# Mutating a minibinder against a blue copper domain protein

The target was a blue (type 1) copper domain-containing protein from Actinomycetota, possibly a single domain of it.

Target sequence: MQRSTKVTLAAVLFSSVLAACGGSSASESVVIPDTVGLEVHAVSGLKFDASSYTATAGDIEVAYVNEDSIRHTLVVVEGDTKVGSFELKVNKSGDVDLGTINLPAGNYVLLCTVPGHQNMKADLTVK

Starting minibinder sequence: GNEEIARRIVKKVVKLIGPEKASPEHVEKLFEILLSVNPKFVKKLLKNVDKMKSIKDVIKFVEKNKDELEEYDYEDLYNILKKLEALS

This is the structural model for those sequences.
């Protein structure tokens, strides 16, 4: 079962602090829930922050964090087949998207599906 | 992708702003953005780029055709071109 949940960090609200000021507020506004079992960052150079990742089989909560300045997506592929409808999207620097994917133990690939980003991939081992 | 088409557009933009004024970092980002956007738009830009006399003409073309781009792609392309304009 694949689910994607948009978490509006503004809901944490941010209130908070009134981040209201600061040119660098992106760095202070990102909070990744403790329930996340896979955290992936998009970084400059059309790549993820690692070439390989691991996760525990079952329902995996995934956090996707954009450290780059352009949009990126994240999907999971097994062999040549995209797994379900799972897709996370980040559009601006500092964006975070959250979603849940159920994966049995196995070997998968994380991909960005933005046109021209086809070499943006990493291995995912699920145990 | 259309790597060769994107490269040709980048070469023209660098020529329009002056090679000595083109930040390598911003030029590389322009190339990445051009690879990321609608290929039909990129081909249309290439067909018109030889008529353009300044980076302002490139920015105008992007603005005129913004409906051919997804919103974030337009914003990324517009912003990088404005940064390059400011350096030129």
């Amino acid at each position: 079962m694949q689910r994607s949940t948009k978490v509006t960090l503004a809901a944490v609200l941010f209130s908070s602090v009134l981040a209201a000021c600061g040119g660098s507020s992106a760095s202070e506004s990102v909070v990744i829930p403790d329930t996340v079992g896979l955290e992936v960052h998009a970084v400059s150079g059309l790549k993820f922050d690692a070439s390989s990742y691991t996760a525990t089989a079952g329902d995996i909560e995934v956090a996707y964090v954009n450290e780059d300045s352009i949009r990126h997506t994240l999907v999971v592929v097994e062999g040549d087949t995209k797994v379900g409808s799972f897709e996370l999207k980040v559009n601006k620097s500092g964006d975070v998207d959250l979603g849940t994917i159920n994966l049995p133990a196995g070997n998968y690939v994380l991909l960005c599906t933005v046109p021209g980003h086809q070499n943006m991939k990493a291995d995912l081992t699920v145990k | 992708g259309n790597e060769e088409i994107a490269r040709r557009i980048v070469k023209k933009v660098v020529k329009l702003i002056g090679p000595e004024k083109a930040s390598p970092e911003h030029v590389e980002k322009l190339f990445e953005i051009l690879l990321s956007v609608n290929p039909k738009f990129v081909k249309k830009l290439l067909k018109n780029v030889d008529k353009m006399k300044s980076i302002k003409d490139v920015i105008k073309f992007v603005e005129k055709n913004k409906d051919e781009l997804e919103e974030y792609d337009y914003e990324d392309l517009y912003n990088i071109l404005k940064k390059l304009e400011a350096l030129s």

All structures and binding outcomes here are computed predictions, and none was measured in an assay.

## Helix 2 and the target's His117 loop

The first candidate carried Ser36Tyr in binder helix 2, where the serine hydrogen-bonded to the target's His117. Versus the starting design, it was predicted to bind worse. No reliable bound arrangement emerged, so it is only a guess that the ring was too bulky for this spot. The starting design remained the incumbent, the best design so far and the parent of the next candidate.

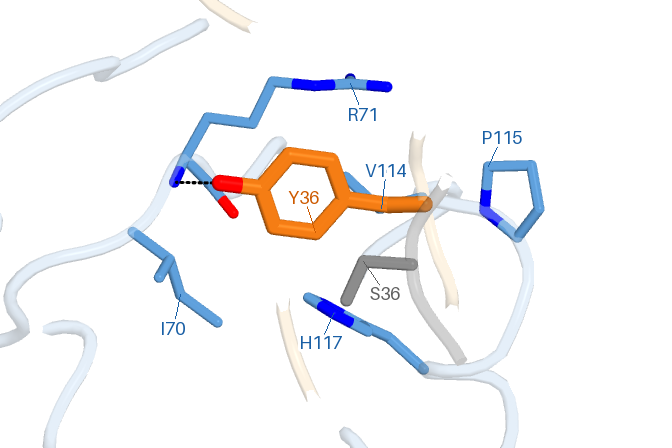
Ser36Tyr, with the old side chain in gray, the new one in orange, and target residues Ile70, Arg71, Val114, Pro115 and His117 in blue. These views use one predicted model apiece and draw its polar contacts as dashes; the text counts only contacts that most of the models share.

The next candidate replaced the same serine through Ser36Gln and added Glu28Gln, at a helix 2 position with no lasting target contact. Carrying both, the binder was expected to bind better, and it became the incumbent. Gln36 kept the His117 hydrogen bond and also rested against target Val114, while binder Asp76 gained a hydrogen bond to the backbone of target Arg71. Gln28 made no lasting contact. Glutamine's reach may have helped, as may the loss of a negative charge at 28, but neither mutation was tested alone.

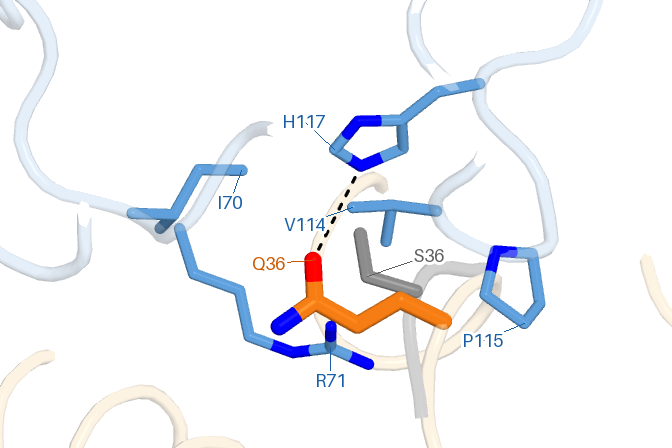
Ser36Gln beside target Ile70, Arg71, Val114, Pro115 and His117.

Gln36Tyr then replaced the glutamine that touched target Val114 and His117. Under this mutation, modelled binding was far worse. The binder again could not be placed with confidence, which suggests that a rigid aromatic ring fits poorly between these target loops.

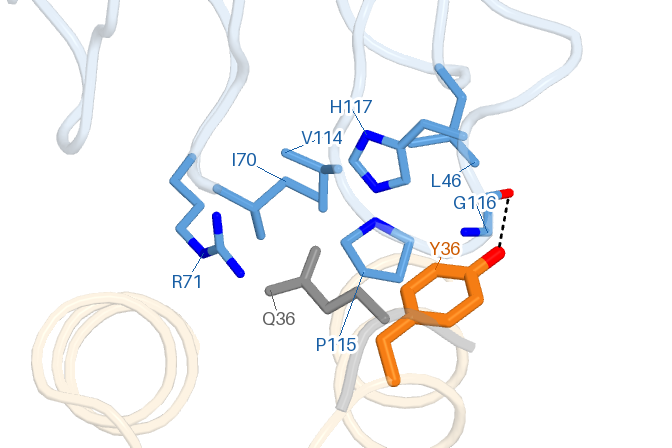
Gln36Tyr among target Leu46, Ile70, Arg71 and Val114 through His117.

## The binder's N-terminus and helix 5

Asn2Pro altered the start of helix 1, where the asparagine had no persistent contact with the target. For this binder, predicted association was on par with the incumbent, and the mutation was not kept. Pro2 made no persistent contact either, and proline is often tolerated in a helix's first turn.

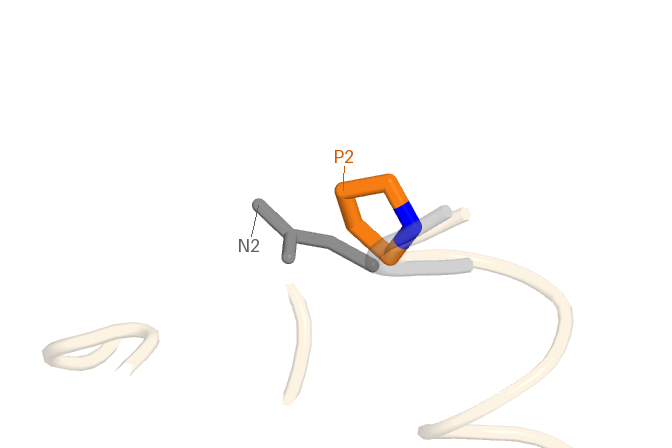
Asn2Pro, with no target residue near enough to draw.

Asp76Ala removed a helix 5 carboxylate that lay against target Ile70 and hydrogen-bonded to the Arg71 backbone. Judged against the incumbent, this variant's computed hold was far firmer, and it took over as the incumbent.

Ala76 only grazed target Ser69 and Ile70, but the surrounding contacts shifted. Binder Gln36 now packed against Ile70 and made a backbone hydrogen bond with target Arg71. Binder Asp73 gained packing against that arginine, while binder Lys29 lost its packing against Ile70. Desolvating a carboxylate beside a hydrophobic side chain is costly, so the aspartate may have cost more than its hydrogen bond repaid. Alanine also favors helices, and its small size may have let its neighbors settle in.

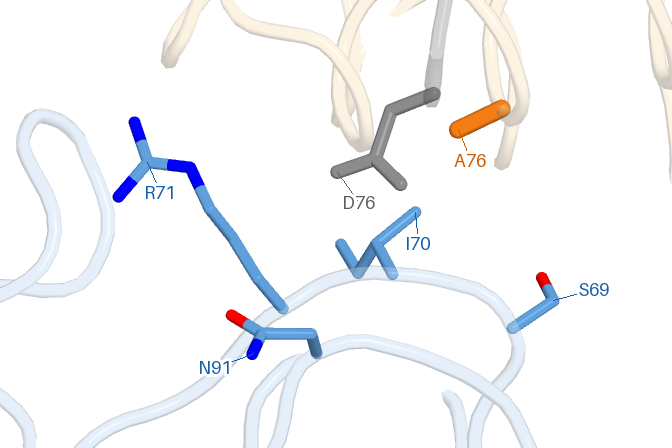
Asp76Ala facing target Ser69, Ile70, Arg71 and Asn91.

Glu71Pro and Tyr78Met changed two helix 5 residues of the binder, neither in steady contact with the target. Versus the incumbent, the pair was predicted to bind about equally well and was left behind. The replacements did not engage the target either, which probably explains the indifference.

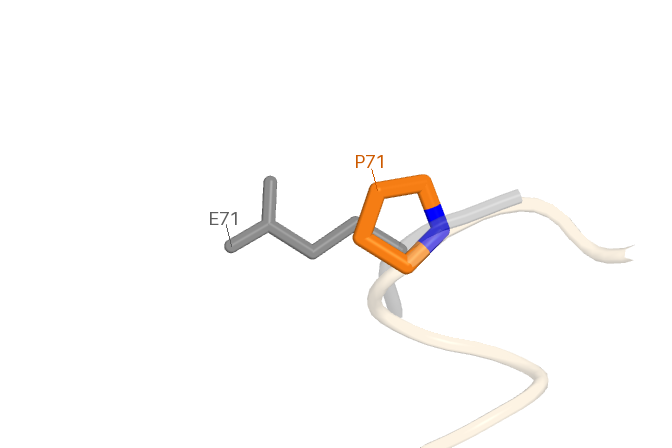
The binder's Glu71Pro, with no target residue within drawing distance.

## Around the target's Ile70 and Arg71

Ile33Thr came with Asn38Gly. Binder Ile33, in helix 2, packed against target Ile70, while the loop residue Asn38 had no regular partner on the target. Carrying these mutations, the binder was modelled to bind far worse than the incumbent.

Thr33 merely brushed Ile70, and Gly38 stayed unengaged. Binder Gln36 lost its packing against target Val114, as did Asp73 against target Arg71. Binder Lys29, Glu32 and Tyr72 picked up contacts with target Ser44, Gly45 and Lys92, respectively, without making up the difference. The smaller, polar threonine probably covered Ile70 poorly, though a more flexible loop could also have contributed.

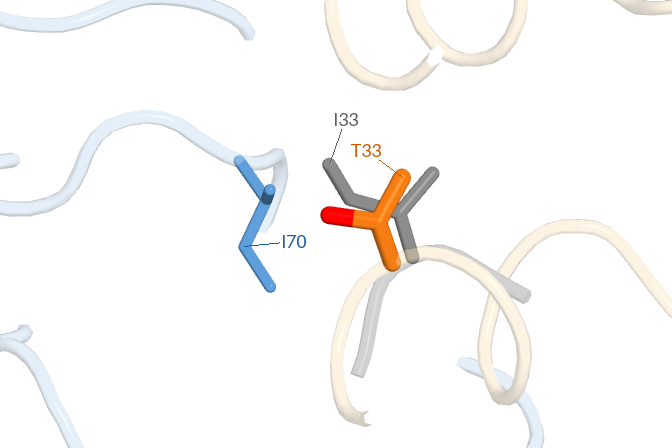
Ile33Thr opposite target Ile70.

Asp73Trp replaced the helix 5 aspartate that packed against target Arg71 and formed a salt bridge with it. Under this mutation, predicted binding was far worse, and no dependable complex was found. Tryptophan can stack on arginine, but here the lost charge, the added bulk or both apparently outweighed that possibility.

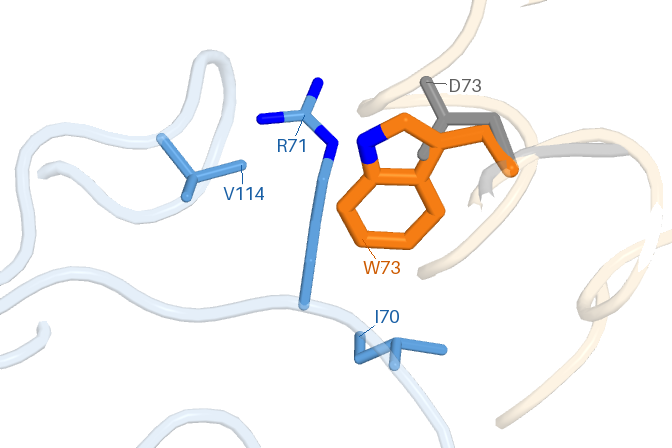
Asp73Trp, laid onto the earlier design's pose, with target Ile70, Arg71 and Val114.

Another candidate combined Asp73Leu, at that same salt bridge, with Leu35Phe, where the helix 2 leucine skimmed target Pro115 and Gly116. Its computed association was strongly disfavored relative to the incumbent, and its position on the target was uncertain. Both replacements of Asp73 removed the charge complementing Arg71, a plausible common cause, although Phe35 may share the blame here.

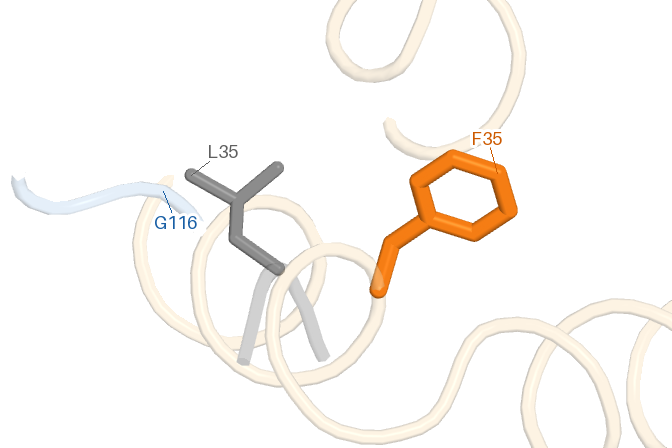
Leu35Phe, overlaid on the earlier design's pose, near target Gly116.

## Along the face of helix 2

Gln36Ser was paired with Leu46Ala in binder helix 3. The glutamine contacted target Ile70, Arg71, Val114 and His117, whereas the binder's Leu46 had no stable target contact. Judged against the incumbent, the predicted hold was neither firmer nor looser, so neither mutation was carried forward.

Ser36 hydrogen-bonded to His117 and packed against it, and Ala46 remained out of steady contact. Binder Lys29 gained a hydrogen bond to target Ser44 and packing against Ile70, which may have offset the glutamine's lost contacts. In this background, at least, glutamine was not essential.

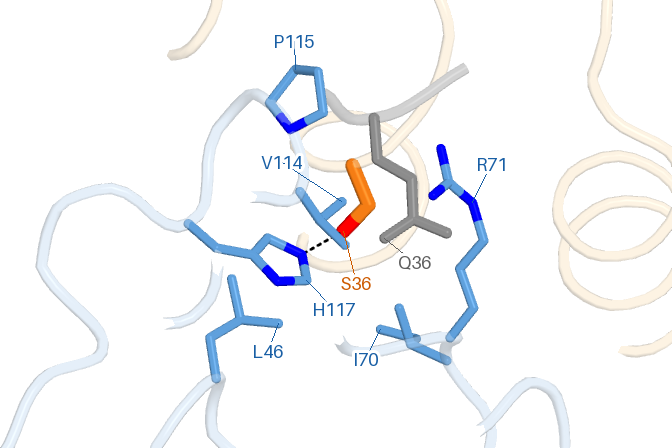
Gln36Ser with target Leu46, Ile70, Arg71, Val114, Pro115 and His117.

Glu32Ala shortened a binder side chain that leaned on the target's Leu46 but also sat near the like charge of target Asp68. Versus the incumbent, it was expected to bind far worse. Ala32 made only glancing contact with target Leu46 and Ile70. Glutamate's methylene groups can supply hydrophobic packing, and losing that seems to have outweighed any relief from repulsion.

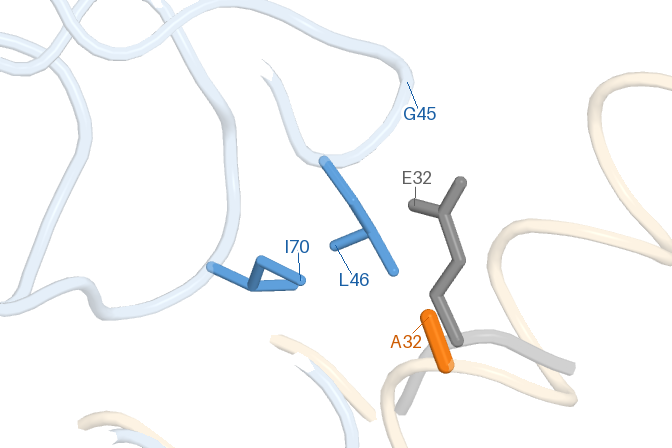
Glu32Ala next to target Gly45, Leu46 and Ile70.

Ile33Thr returned, again replacing the isoleucine against target Ile70, this time with Leu46Ala at the binder's noncontacting helix 3 position. Carrying both, the binder was predicted to bind worse than the incumbent. Thr33 hardly reached Ile70, and Ala46 formed no lasting contact. Threonine was never tested alone, but both candidates containing it lost ground, which points to a need for hydrophobic bulk at 33.

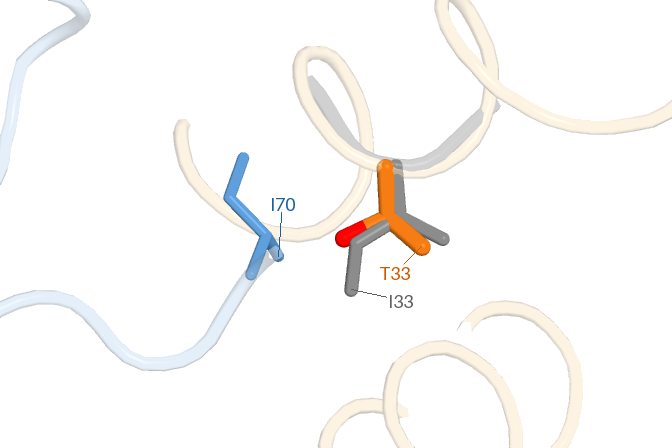
Ile33Thr and the target's Ile70.

Lys29Phe and Gln36Ile put hydrophobic side chains in place of the binder lysine salt-bridged to target Asp68 and the glutamine spanning the target's Ile70 and His117 loops. Under these mutations, computed binding was far worse, with no trustworthy placement to inspect. Phenylalanine cannot form a salt bridge and isoleucine's side chain cannot hydrogen-bond, so either could have been responsible.

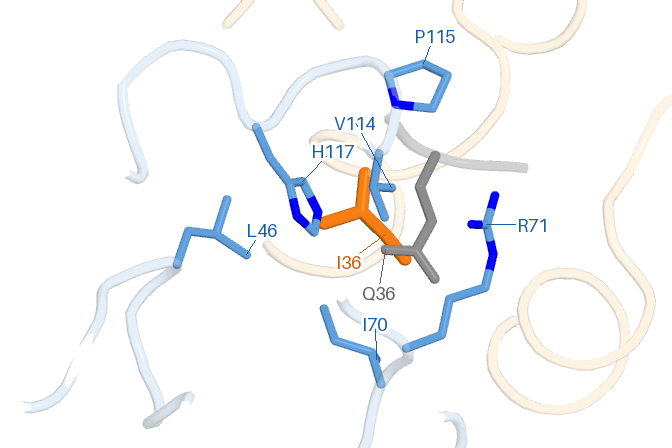
Gln36Ile amid target Leu46, Ile70, Arg71, Val114, Pro115 and His117.

## The target's Asn91, His117 and Asp68 loops

Leu35His and Tyr72Met changed the binder leucine that lightly touched target Pro115 and Gly116 and the helix 5 tyrosine lying against target Asn91. For this binder, modelled association was heavily disfavored relative to the incumbent. No well-defined complex resulted, so contacts could not explain the loss or separate the mutations.

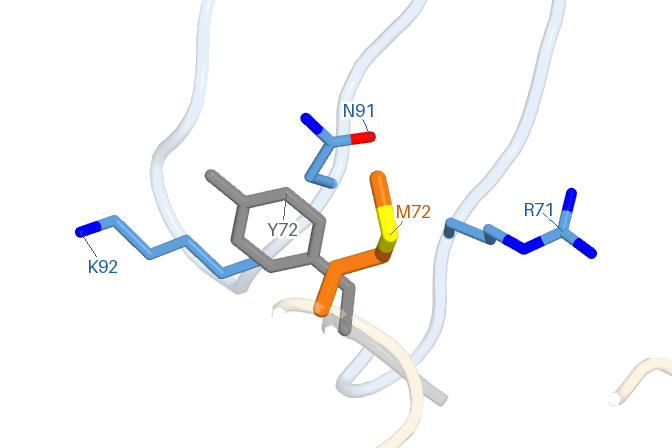
Tyr72Met near target Arg71, Asn91 and Lys92.

Tyr72Leu changed only the tyrosine against Asn91. Judged against the incumbent, this variant's predicted hold was far looser. Leu72 still packed against target Asn91 and also reached target Arg71. However, binder Gln36 lost its Ile70 packing and its backbone hydrogen bond with Arg71, and binder Asp73 lost its Arg71 packing. These were the contacts that had appeared with Asp76Ala, so the tyrosine may help seat the binder as a whole.

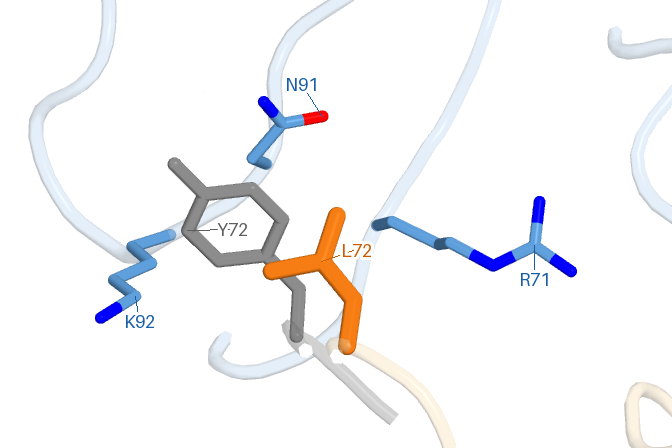
Tyr72Leu alongside target Arg71, Asn91 and Lys92.

Leu35Val and Gln36Asn shortened adjacent binder residues, the first grazing target Pro115 and Gly116 and the second contacting target Ile70, Arg71, Val114 and His117. Versus the incumbent, the pair was computed to bind far worse, and its binding mode was unresolved. Length alone is an unlikely explanation, since serine had been tolerated at 36. Asparagine may have presented its amide at an unsuitable angle, or the beta-branched valine may have weakened helix 2.

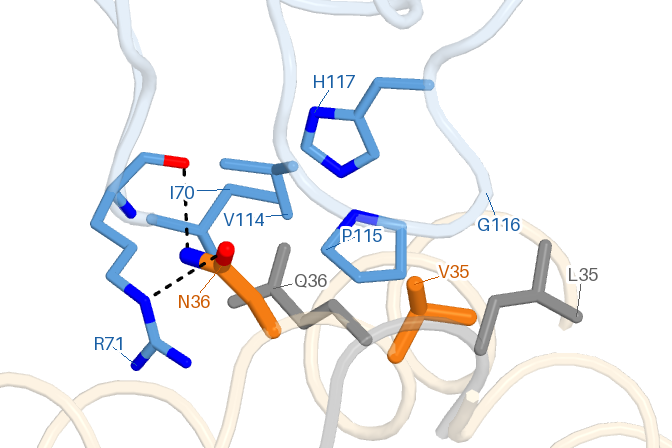
Gln36Asn and Leu35Val with target Ile70, Arg71 and Val114 through His117.

Lys29Asn exchanged the binder's salt-bridge partner for target Asp68 for a short, neutral amide. Carrying it, the binder was predicted to bind far worse than the incumbent. No convincing bound structure emerged, but with this mutation isolated, the likely cause was the loss of lysine's charge and reach.

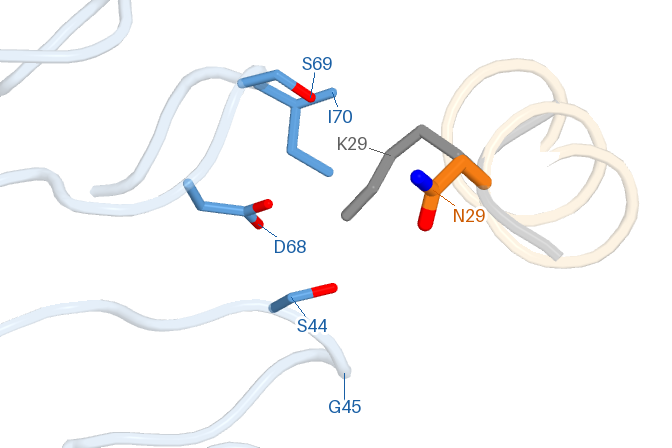
Lys29Asn, superimposed on the earlier design's pose, with target Ser44, Gly45, Asp68, Ser69 and Ile70.

## The interface as a whole

The best design overall carried Glu28Gln, Ser36Gln and Asp76Ala. It was predicted to bind far better than the start, with a confidently modelled interface.

Final minibinder sequence: GNEEIARRIVKKVVKLIGPEKASPEHVQKLFEILLQVNPKFVKKLLKNVDKMKSIKDVIKFVEKNKDELEEYDYEALYNILKKLEALS

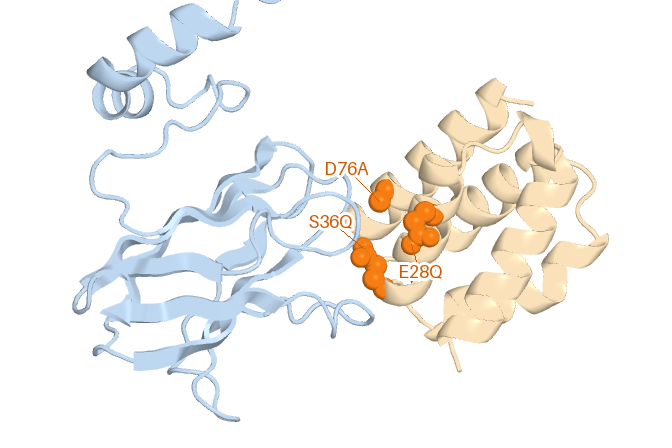
The final complex, with the target in pale blue, the binder in pale orange, and the Glu28Gln, Ser36Gln and Asp76Ala side chains as orange spheres.

The predictions favor a binder that uses helices 2 and 5 to cover the target's hydrophobic loop residues and pair with the charges beside them. That means a hydrophobic Ile33 against target Ile70, a long, positive Lys29 for target Asp68, and a negative Asp73 for target Arg71. Binder position 32 appears to need enough length to reach target Leu46, and position 72 did best with tyrosine against target Asn91. At 36 the predictions favor glutamine or serine hydrogen-bonded to target His117, and at 76 they prefer small, neutral alanine to aspartate.

They argue against tyrosine at binder position 36, alanine at 32, leucine at 72 and the removal of the salt bridges at 29 or 73. On the weaker evidence of paired mutations, they also discourage threonine at 33, isoleucine or asparagine at 36, methionine at 72 and replacements of Leu35.